Q: What is the target, and where does the binder sit on it?

A: It is an HPt domain-containing protein from Gammaproteobacteria. The binder, an antibody Fv, covers a mostly helical site where nonpolar patches lie among charged side chains. Every structure and binding effect described here is a computational prediction, not a measurement.

Q: The target sequence is: MMESSEQRIAALFKSYRDDLPVRIHDLESKWEELKRGWNLPCAAEFDIACHNIAGSAPTFDLPEIGEAARVVERDIKALINGEADFNSAKVNEIDVKMHALRNSLKSSLG

The starting antibody is: VH: EVQLVESGGGLVQPGGSLRLSCAASGFTFSDNTMHWVRQAPGKGLEWVGLILTDYGATIYDPKFQDRATISADNSKNTAYLQMNSLRAEDTAVYYCARQEYWAILYWGQGTLVTVSS VL: DIQMTQSPSSLSASVGDRVTITCRASRDIRNTLNWYQQKPGKAPKVLIYYANRLQEGVPSRFSGSGSGTDYTLTISSLQPEDFATYYCLQHRGGLRTFGQGTKVEIK

Predicted structure:
């Protein structure tokens, strides 16, 4: 039994899109942990998760999700590198960007 | 510093097979999209395919789908390209490359494969 | 599959000239287009991503424009180091397709 190239690509796209809500939920959970207490191990995991969504989503025709993830990733990298401070103003900025990421998922998949 | 080093090129007879390696350093390999791109002498760039190293999925140009396999070993920070049923027109420099966000950004120096009897 | 038609195949220009290179897709690619520069014996280098965004470290004389099926790379004032071959790459829908390339020669 042979799948056409088109059928195989369509199946990959569906699998990726089905996985995204879980990946974004996990990202949101990591963000809640960081808000309770900044720590580099969790921040590094958060950064990697953002990077993977930002890099892969355009490949699966979801550029808005990719851009929303990249915007969050930039802020987390700045905190990890000591280029910004982890304070209530930065938390609020990242909260807004995390909500934008969630909303991009709804608008892209809904 | 991000580095990608291809190896495994050389002379192969028509109908033969090759396995190219792409050793990566300076970044976390398991979180990336890796590409293979080739260029025949004096010709343009031709995309072969990609692997999403964390997700494990592969996508190929249909031209290569039946005879190319891209894989990765995250424990060795290495991506691979296996190609079978080689023909003279498969003679090319083969690049591996790492995608960053929207662009194929970091490239190896390439490894030459010559298919000749 | 999306076909990419890049033109011209080659051109000659003088230092200081404005150079334009075009790529046309067989269907709408929604700005999923990058521009690459390649010098002889070297790997390609990205100049522009997502149709019009300048890659970090690339001189501002490079710019991208276009939408839908038609895209343009512009070099506003050609420099001696811009002698190279230029490629567009579309990346909509999981597949990638390079244009045929444009060789830019300095007079």
């Amino acid at each position: 039994m042979m799948e056409s190239s088109e059928q195989r690509i369509a199946a990959l796209f569906k699998s990726y899109r089905d996985d995204l809500p879980v990946r974004i939920h996990d990202l949101e959970s990591k963000w809640e942990e960081l808000k309770r207490g900044w720590n580099l191990p969790c921040a590094a995991e958060f950064d990697i998760a953002c990077h993977n969504i930002a890099g892969s989503a355009p490949t699966f025709d979801l550029p808005e999700i990719g851009e929303a993830a990249r915007v969050v990733e930039r802020d987390i990298k700045a905190l990890i590198n000591g280029e910004a401070d982890f304070n209530s103003a930065k938390v609020n900025e990242i909260d807004v960007k995390m909500h934008a990421l969630r909303n991009s998922l709804k608008s892209s998949l809904g | 510093e991000v580095q990608l080093v291809e190896s495994g090129g050389g002379l192969v007879q028509p109908g033969g097979s090759l396995r190219l390696s792409c050793a990566a350093s300076g970044f976390t390999f398991s979180d990336n999209t890796m590409h293979w791109v080739r260029q025949a002498p004096g010709k343009g760039l031709e995309w072969v395919g990609l692997i999403l190293t964390d997700y494990g999925a592969t996508i190929y140009d249909p031209k290569f789908q039946d005879r190319a396999t891209i894989s990765a070993d995250n424990s060795k920070n290495t991506a691979y390209l296996q190609m079978n049923s080689l023909r003279a027109e498969d003679t090319a420099v083969y690049y591996c490359a790492r995608q960053e966000y929207w662009a194929i950004l970091y490239w190896g120096q390439g490894t030459l494969v010559t298919v000749s009897s | 599959d999306i076909q990419m038609t890049q033109s011209p195949s080659s051109l000659s220009a003088s230092v200081g000239d404005r150079v334009t290179i075009t790529c046309r897709a067989s269907r709408d690619i929604r700005n999923t287009l990058n521009w690459y520069q390649q010098k002889p014996g070297k790997a390609p280098k990205v100049l522009i991503y997502y149709a019009n965004r300048l890659q970090e470290g690339v001189p501002s004389r490079f710019s991208g424009s276009g939408s839908g099926t038609d895209y343009t790379l512009t070099i506003s004032s050609l420099q001696p180091e811009d002698f190279a071959t230029y490629y567009c790459l579309q990346h909509r829908g999981g597949l990638r397709t390079f244009g045929q390339g444009t060789k830019v020669e300095i007079k």

How are residues named?

A: Numbering runs sequentially along each chain, not by an antibody scheme. Binder residues are labelled heavy-chain or light-chain, and unlabelled residues are the target's. Each mutant is made from, and compared with, the working design, the best so far.

Q: Following heavy-chain Asp54 to Thr and Tyr101 to Arg, how does binding compare with the start?

A: It is predicted to be worse. In CDR-H2, heavy-chain Asp54 forms a salt bridge with the target's Arg23 and a hydrogen bond to Asn52, and Thr keeps neither. In CDR-H3, heavy-chain Tyr101 lies against His51, Ala54 and Arg70 and hydrogen-bonds to Glu73, whereas Arg brings positive charge close to Arg70 and Arg74. Either change could be costly.

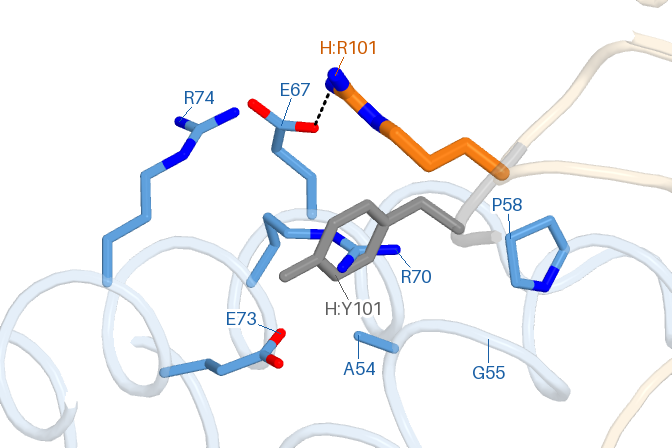
Heavy-chain Tyr101 to Arg near the target's Arg70, Glu73 and Arg74, with the old side chain gray, the new one orange and target residues blue. Each close-up shows one of several predicted models, with close polar atoms joined by dashes; the text counts only contacts that most of the models share.

Q: Suppose heavy-chain Thr33 to Ile were introduced. What would happen?

A: Predicted binding would weaken. This CDR-H1 Thr has no steady contact, and Ile reaches the target's Ser56 and Thr59. However, heavy-chain Asp31 and Asp54 lose their contacts with Asn52, and heavy-chain Tyr55 its hydrogen bond to Ser15. In this setting, the extra bulk may unsettle its neighbors.

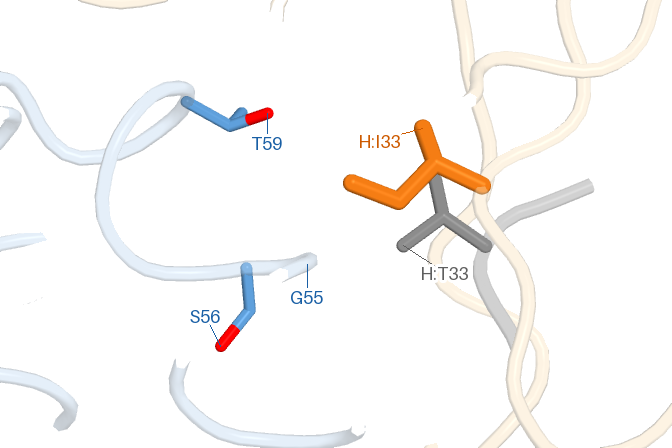
Heavy-chain Thr33 to Ile beside the target's Gly55, Ser56 and Thr59.

Q: Does combining heavy-chain Asp31 to Thr and Trp102 to Met enhance binding?

A: Yes, by prediction, and this becomes the working design. Heavy-chain Thr31 in CDR-H1 keeps the contact with Asn52 and adds a backbone hydrogen bond to His51. In CDR-H3, the slimmer Met retains Trp's packing on Pro58 and Pro63 but leaves Glu67. Heavy-chain Tyr101 shifts from His51, Ala54 and Glu73 toward Pro58, Gly66 and Glu67. Neither mutation can be credited alone.

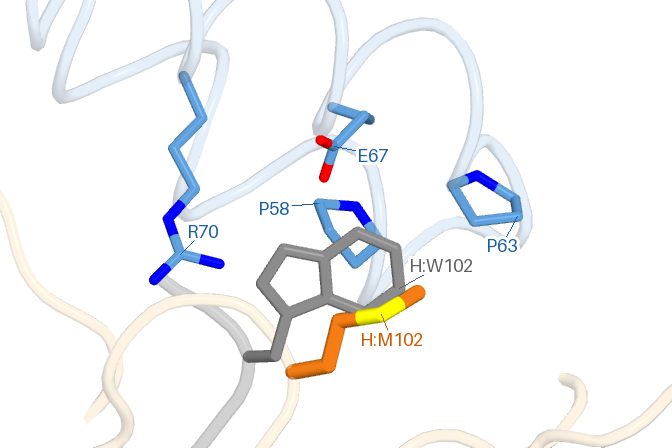
Heavy-chain Trp102 to Met near the target's Pro58, Pro63 and Glu67.

Q: If we introduced heavy-chain Tyr101 to Phe, should we expect improvement?

A: Yes, improvement is expected, and Phe is carried forward. The ring still rests against Pro58, Gly66, Glu67 and Arg70. The hydrogen bond to Glu67 goes, as does heavy-chain Thr31's contact with Asn52. The ring seems to be what matters, and the hydroxyl may not repay the cost of shedding water.

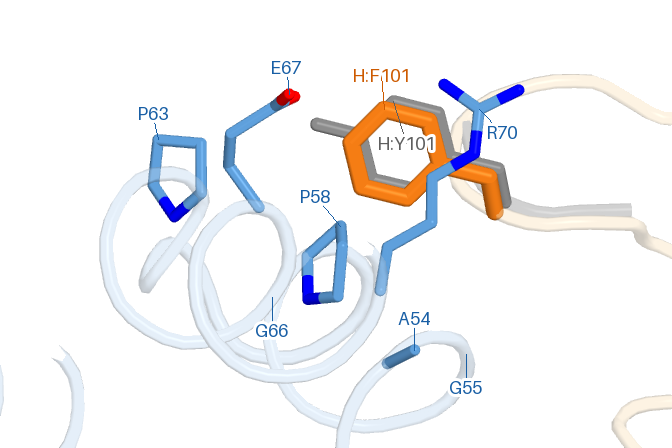
Heavy-chain Tyr101 to Phe among the target's Pro58, Gly66, Glu67 and Arg70.

Q: After heavy-chain Thr31 to Asn and light-chain Arg96 to Leu, how does the binder compare?

A: It binds worse in the model. Asn exchanges Thr's packing on Ile48 for contact and a hydrogen bond with Asn52. In CDR-L3, Leu loses Arg's faint touch on Thr59. Hydrogen bonds from heavy-chain Asp54 to Asn52 and heavy-chain Tyr55 to Ser15 and Tyr16 also vanish, perhaps outweighing the new one.

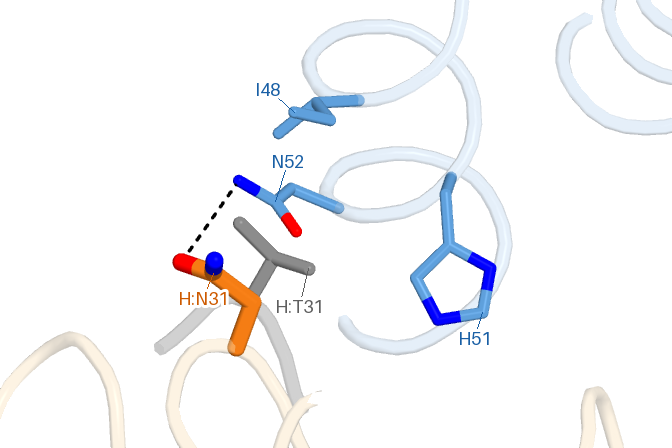
Heavy-chain Thr31 to Asn near the target's Ile48, His51 and Asn52.

Q: What would heavy-chain Asn32 to Ser do?

A: It would probably weaken binding. This CDR-H1 Asn hydrogen-bonds to the target's His51, while Ser makes no lasting contact. Ser is polar too, but likely too short to span the gap.

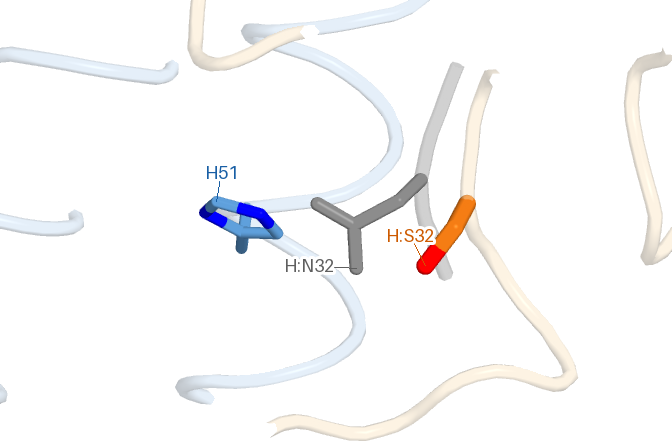
Heavy-chain Asn32 to Ser beside the target's His51.

Q: Does the mutant with light-chain Tyr49 to Phe and Arg96 to Gln bind more strongly?

A: No, computed binding falls. Light-chain Tyr49, in the framework, hydrogen-bonds to Arg70 through a hydroxyl that Phe lacks. Gln loses Arg's marginal contact with Thr59. Light-chain Gly93 also loses its backbone hydrogen bond to Asp61, and heavy-chain Asp54 its bond to Asn52. This pair alone cannot show which mutation is responsible.

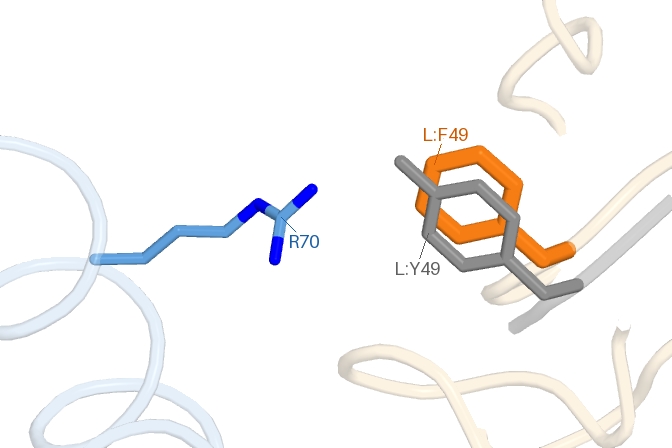
Light-chain Tyr49 to Phe near the target's Arg70.

Q: Should we expect a gain from heavy-chain Leu50 to Phe and Leu52 to Ile?

A: No, expect no meaningful change, so the working design stays. Both sit in CDR-H2. Phe packs against Thr59, which Leu only grazes, while Ile keeps Phe60 but gives up Ser56. The gain and loss may cancel.

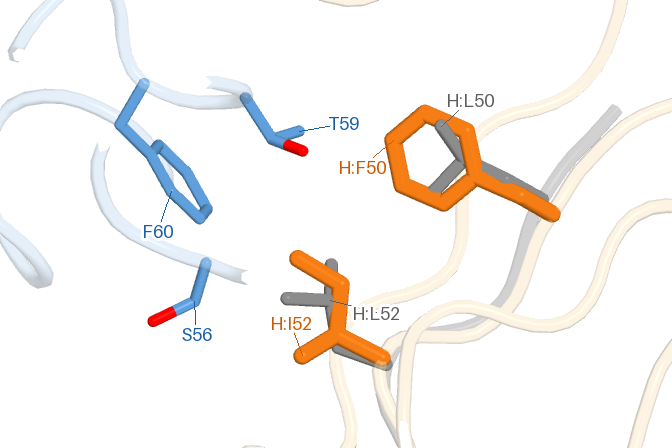
Heavy-chain Leu50 to Phe and Leu52 to Ile by the target's Ser56, Thr59 and Phe60.

Q: With heavy-chain Thr33 to Ile and Asp54 to Glu together, how does binding compare?

A: It is predicted to be better, and both are kept. Ile settles against Thr59, where Thr only brushes Gly55 and Thr59. Glu preserves the salt bridge to Arg23 and the hydrogen bond to Asn52. Heavy-chain Tyr55 trades its bonds to Ser15 and Tyr16 for contact with Arg23, and heavy-chain Thr31 regains Asn52. Since Ile alone lowers predicted binding in the starting design, its effect appears to depend on context, possibly the longer Glu or the mutations adopted since.

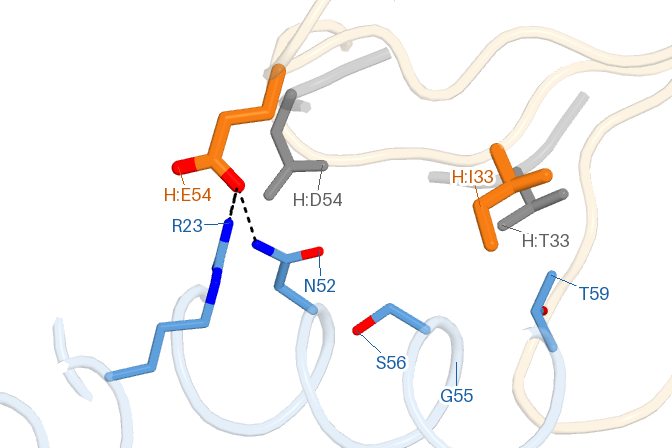
Heavy-chain Thr33 to Ile and Asp54 to Glu with the target's Arg23, Asn52 and Thr59.

Q: Suppose we made heavy-chain Glu54 to Asp and light-chain Gly94 to Ala. What then?

A: Probably little change in binding, and neither is kept. Asp holds the same bonds to Arg23 and Asn52, suggesting that charge matters more than length. In CDR-L3, Ala's methyl meets Ile9 and Phe13, where Gly only skims Phe13 and Thr59. Meanwhile, heavy-chain Tyr55 loses Asp19 and Arg23, which may offset that gain.

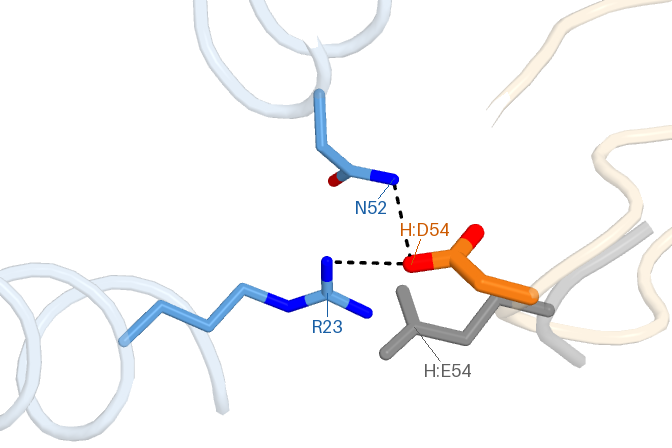
Heavy-chain Glu54 to Asp beside the target's Arg23 and Asn52.

Q: Does heavy-chain Phe101 to Lys enhance binding?

A: No, predicted binding drops sharply. Phe lies across Ala54, Gly66, Glu67 and Arg70. With Lys, the model finds no reliable pose, so new contacts cannot be described. Losing the ring and placing positive charge near Arg70 is a plausible cause, consistent with the Arg mutant at this position.

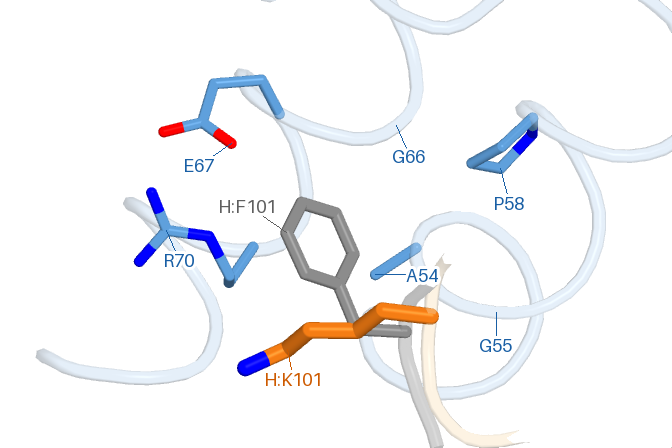
Heavy-chain Phe101 to Lys with the target's Ala54, Gly66, Glu67 and Arg70.

Q: If we introduced heavy-chain Thr31 to Asn and light-chain Tyr50 to Ile, should binding improve?

A: No, a decline is expected. Asn keeps Ile48 but loses Asn52, and in CDR-L2, Ile gives up Tyr's glancing contact with Pro63. Hydrogen bonds from heavy-chain Tyr55 to Asp19 and light-chain Gly93 to Asp61 also go. Both mutants carrying this Asn decline, but each has a second mutation, so its own cost is uncertain.

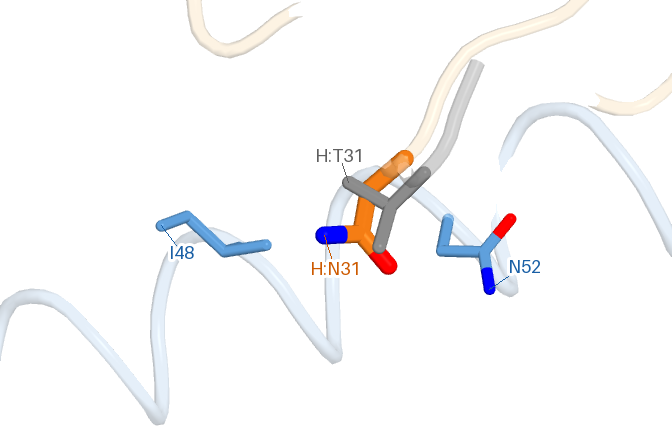
Heavy-chain Thr31 to Asn near the target's Ile48 and Asn52.

Q: Following heavy-chain Ile33 to Lys and light-chain Gly93 to Ser, how does the binder fare?

A: Its modelled binding is far worse. Lys leaves Thr59 for Gly55, and heavy-chain Thr28 and Thr31 lose Ile48. In CDR-L3, Ser replaces Gly's backbone hydrogen bond to Asp61 with only faint contacts, although light-chain Arg92 gains a salt bridge there. A long, charged Lys may fit poorly on this uncharged patch, but Ser could share the blame.

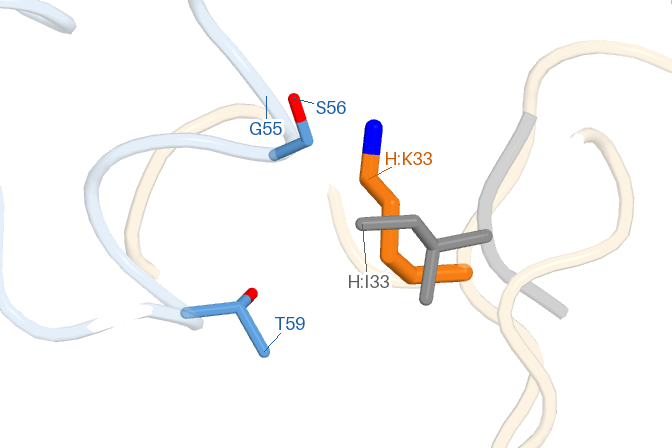
Heavy-chain Ile33 to Lys beside the target's Gly55, Ser56 and Thr59.

Q: What would happen with light-chain Tyr49 to Phe and Gly93 to Arg?

A: Predicted binding would hardly change, so neither is adopted. In this working design, light-chain Tyr49 has no steady contact to lose, and Phe makes none. Arg keeps Gly's backbone hydrogen bond to Asp61, so that bond does not require Gly.

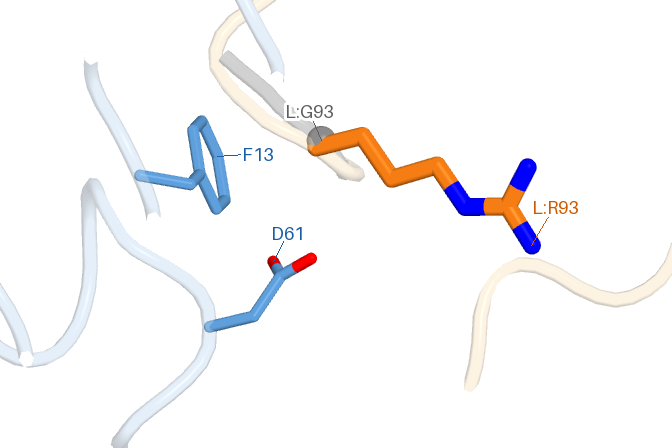
Light-chain Gly93 to Arg near the target's Phe13 and Asp61.

Q: Does light-chain Arg96 to Gln alone enhance binding?

A: No, it reduces computed binding. Arg's slight touch on Thr59 seems too small a loss to explain this. But heavy-chain Thr28 also loses Ile48, heavy-chain Glu100 its salt bridge to Arg70, and light-chain Gly93 its bond to Asp61. Arg may support the surrounding loops, which would fit the declines in both earlier mutants replacing it.

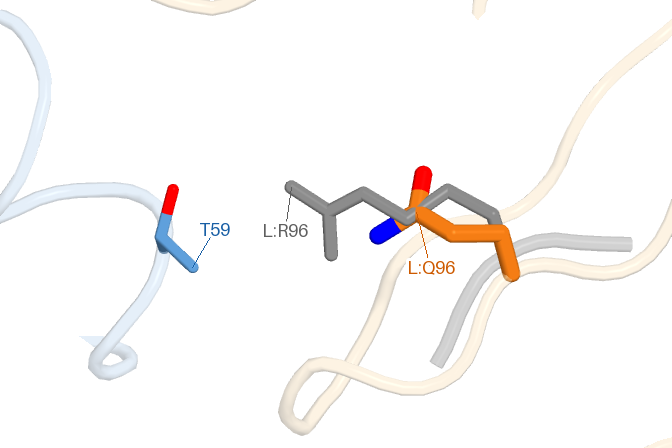
Light-chain Arg96 to Gln beside the target's Thr59.

Q: Should we expect improvement from heavy-chain Glu100 to Asp and light-chain Thr32 to Leu?

A: Yes, the prediction improves, and both are kept. In CDR-H3, the shorter Asp leaves His51 but retains the salt bridge to Arg70. In CDR-L1, Leu reaches Pro63, where Thr has no steady contact. Light-chain Arg30 gains a hydrogen bond to Asp61's backbone and light-chain Tyr50 meets Glu67, while heavy-chain Tyr55 loses Asp19 and Arg23. Covering the nonpolar proline plausibly helps, though neither mutation is tested alone.

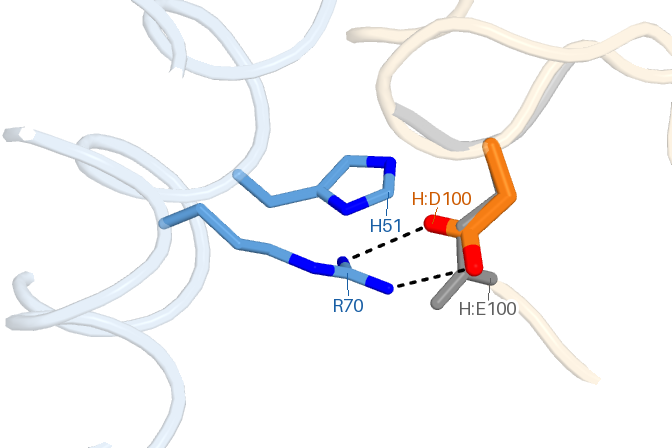
Heavy-chain Glu100 to Asp near the target's His51 and Arg70.

Q: Which design is best overall?

A: This latest working design, which has a confidently modelled interface and is predicted to bind far better than the start. It carries heavy-chain Thr31, Ile33, Glu54, Asp100, Phe101 and Met102, plus light-chain Leu32.

Its sequence is: VH: EVQLVESGGGLVQPGGSLRLSCAASGFTFSTNIMHWVRQAPGKGLEWVGLILTEYGATIYDPKFQDRATISADNSKNTAYLQMNSLRAEDTAVYYCARQDFMAILYWGQGTLVTVSS VL: DIQMTQSPSSLSASVGDRVTITCRASRDIRNLLNWYQQKPGKAPKVLIYYANRLQEGVPSRFSGSGSGTDYTLTISSLQPEDFATYYCLQHRGGLRTFGQGTKVEIK

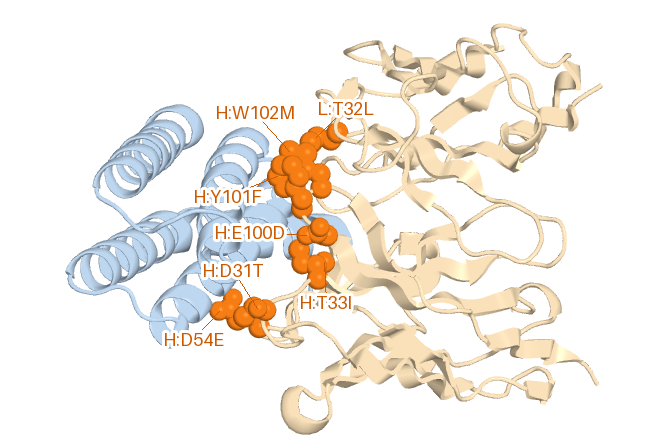
The final complex, with the target pale blue, the binder pale orange and side chains that differ from the start as orange spheres.

Q: What does this target want from a binder?

A: The predictions favor nonpolar cover in the middle of the site: Phe at heavy-chain 101 across Ala54, Gly66, Glu67 and Arg70, with heavy-chain Met102 on Pro58 and Pro63 and light-chain Leu32 also on Pro63. Heavy-chain Ile33 suits Thr59, though only in some contexts.

Around that, they favor acids at heavy-chain 54 and 100, facing Arg23 and Arg70. They also favor heavy-chain Thr31 against Ile48 and Asn52, heavy-chain Asn32 reaching His51, and a backbone hydrogen bond from light-chain 93 to Asp61.

They argue against positive charge at heavy-chain 101 and, less certainly, heavy-chain 33. They also argue against shortening heavy-chain Asn32 or replacing light-chain Arg96, however little that Arg touches the target.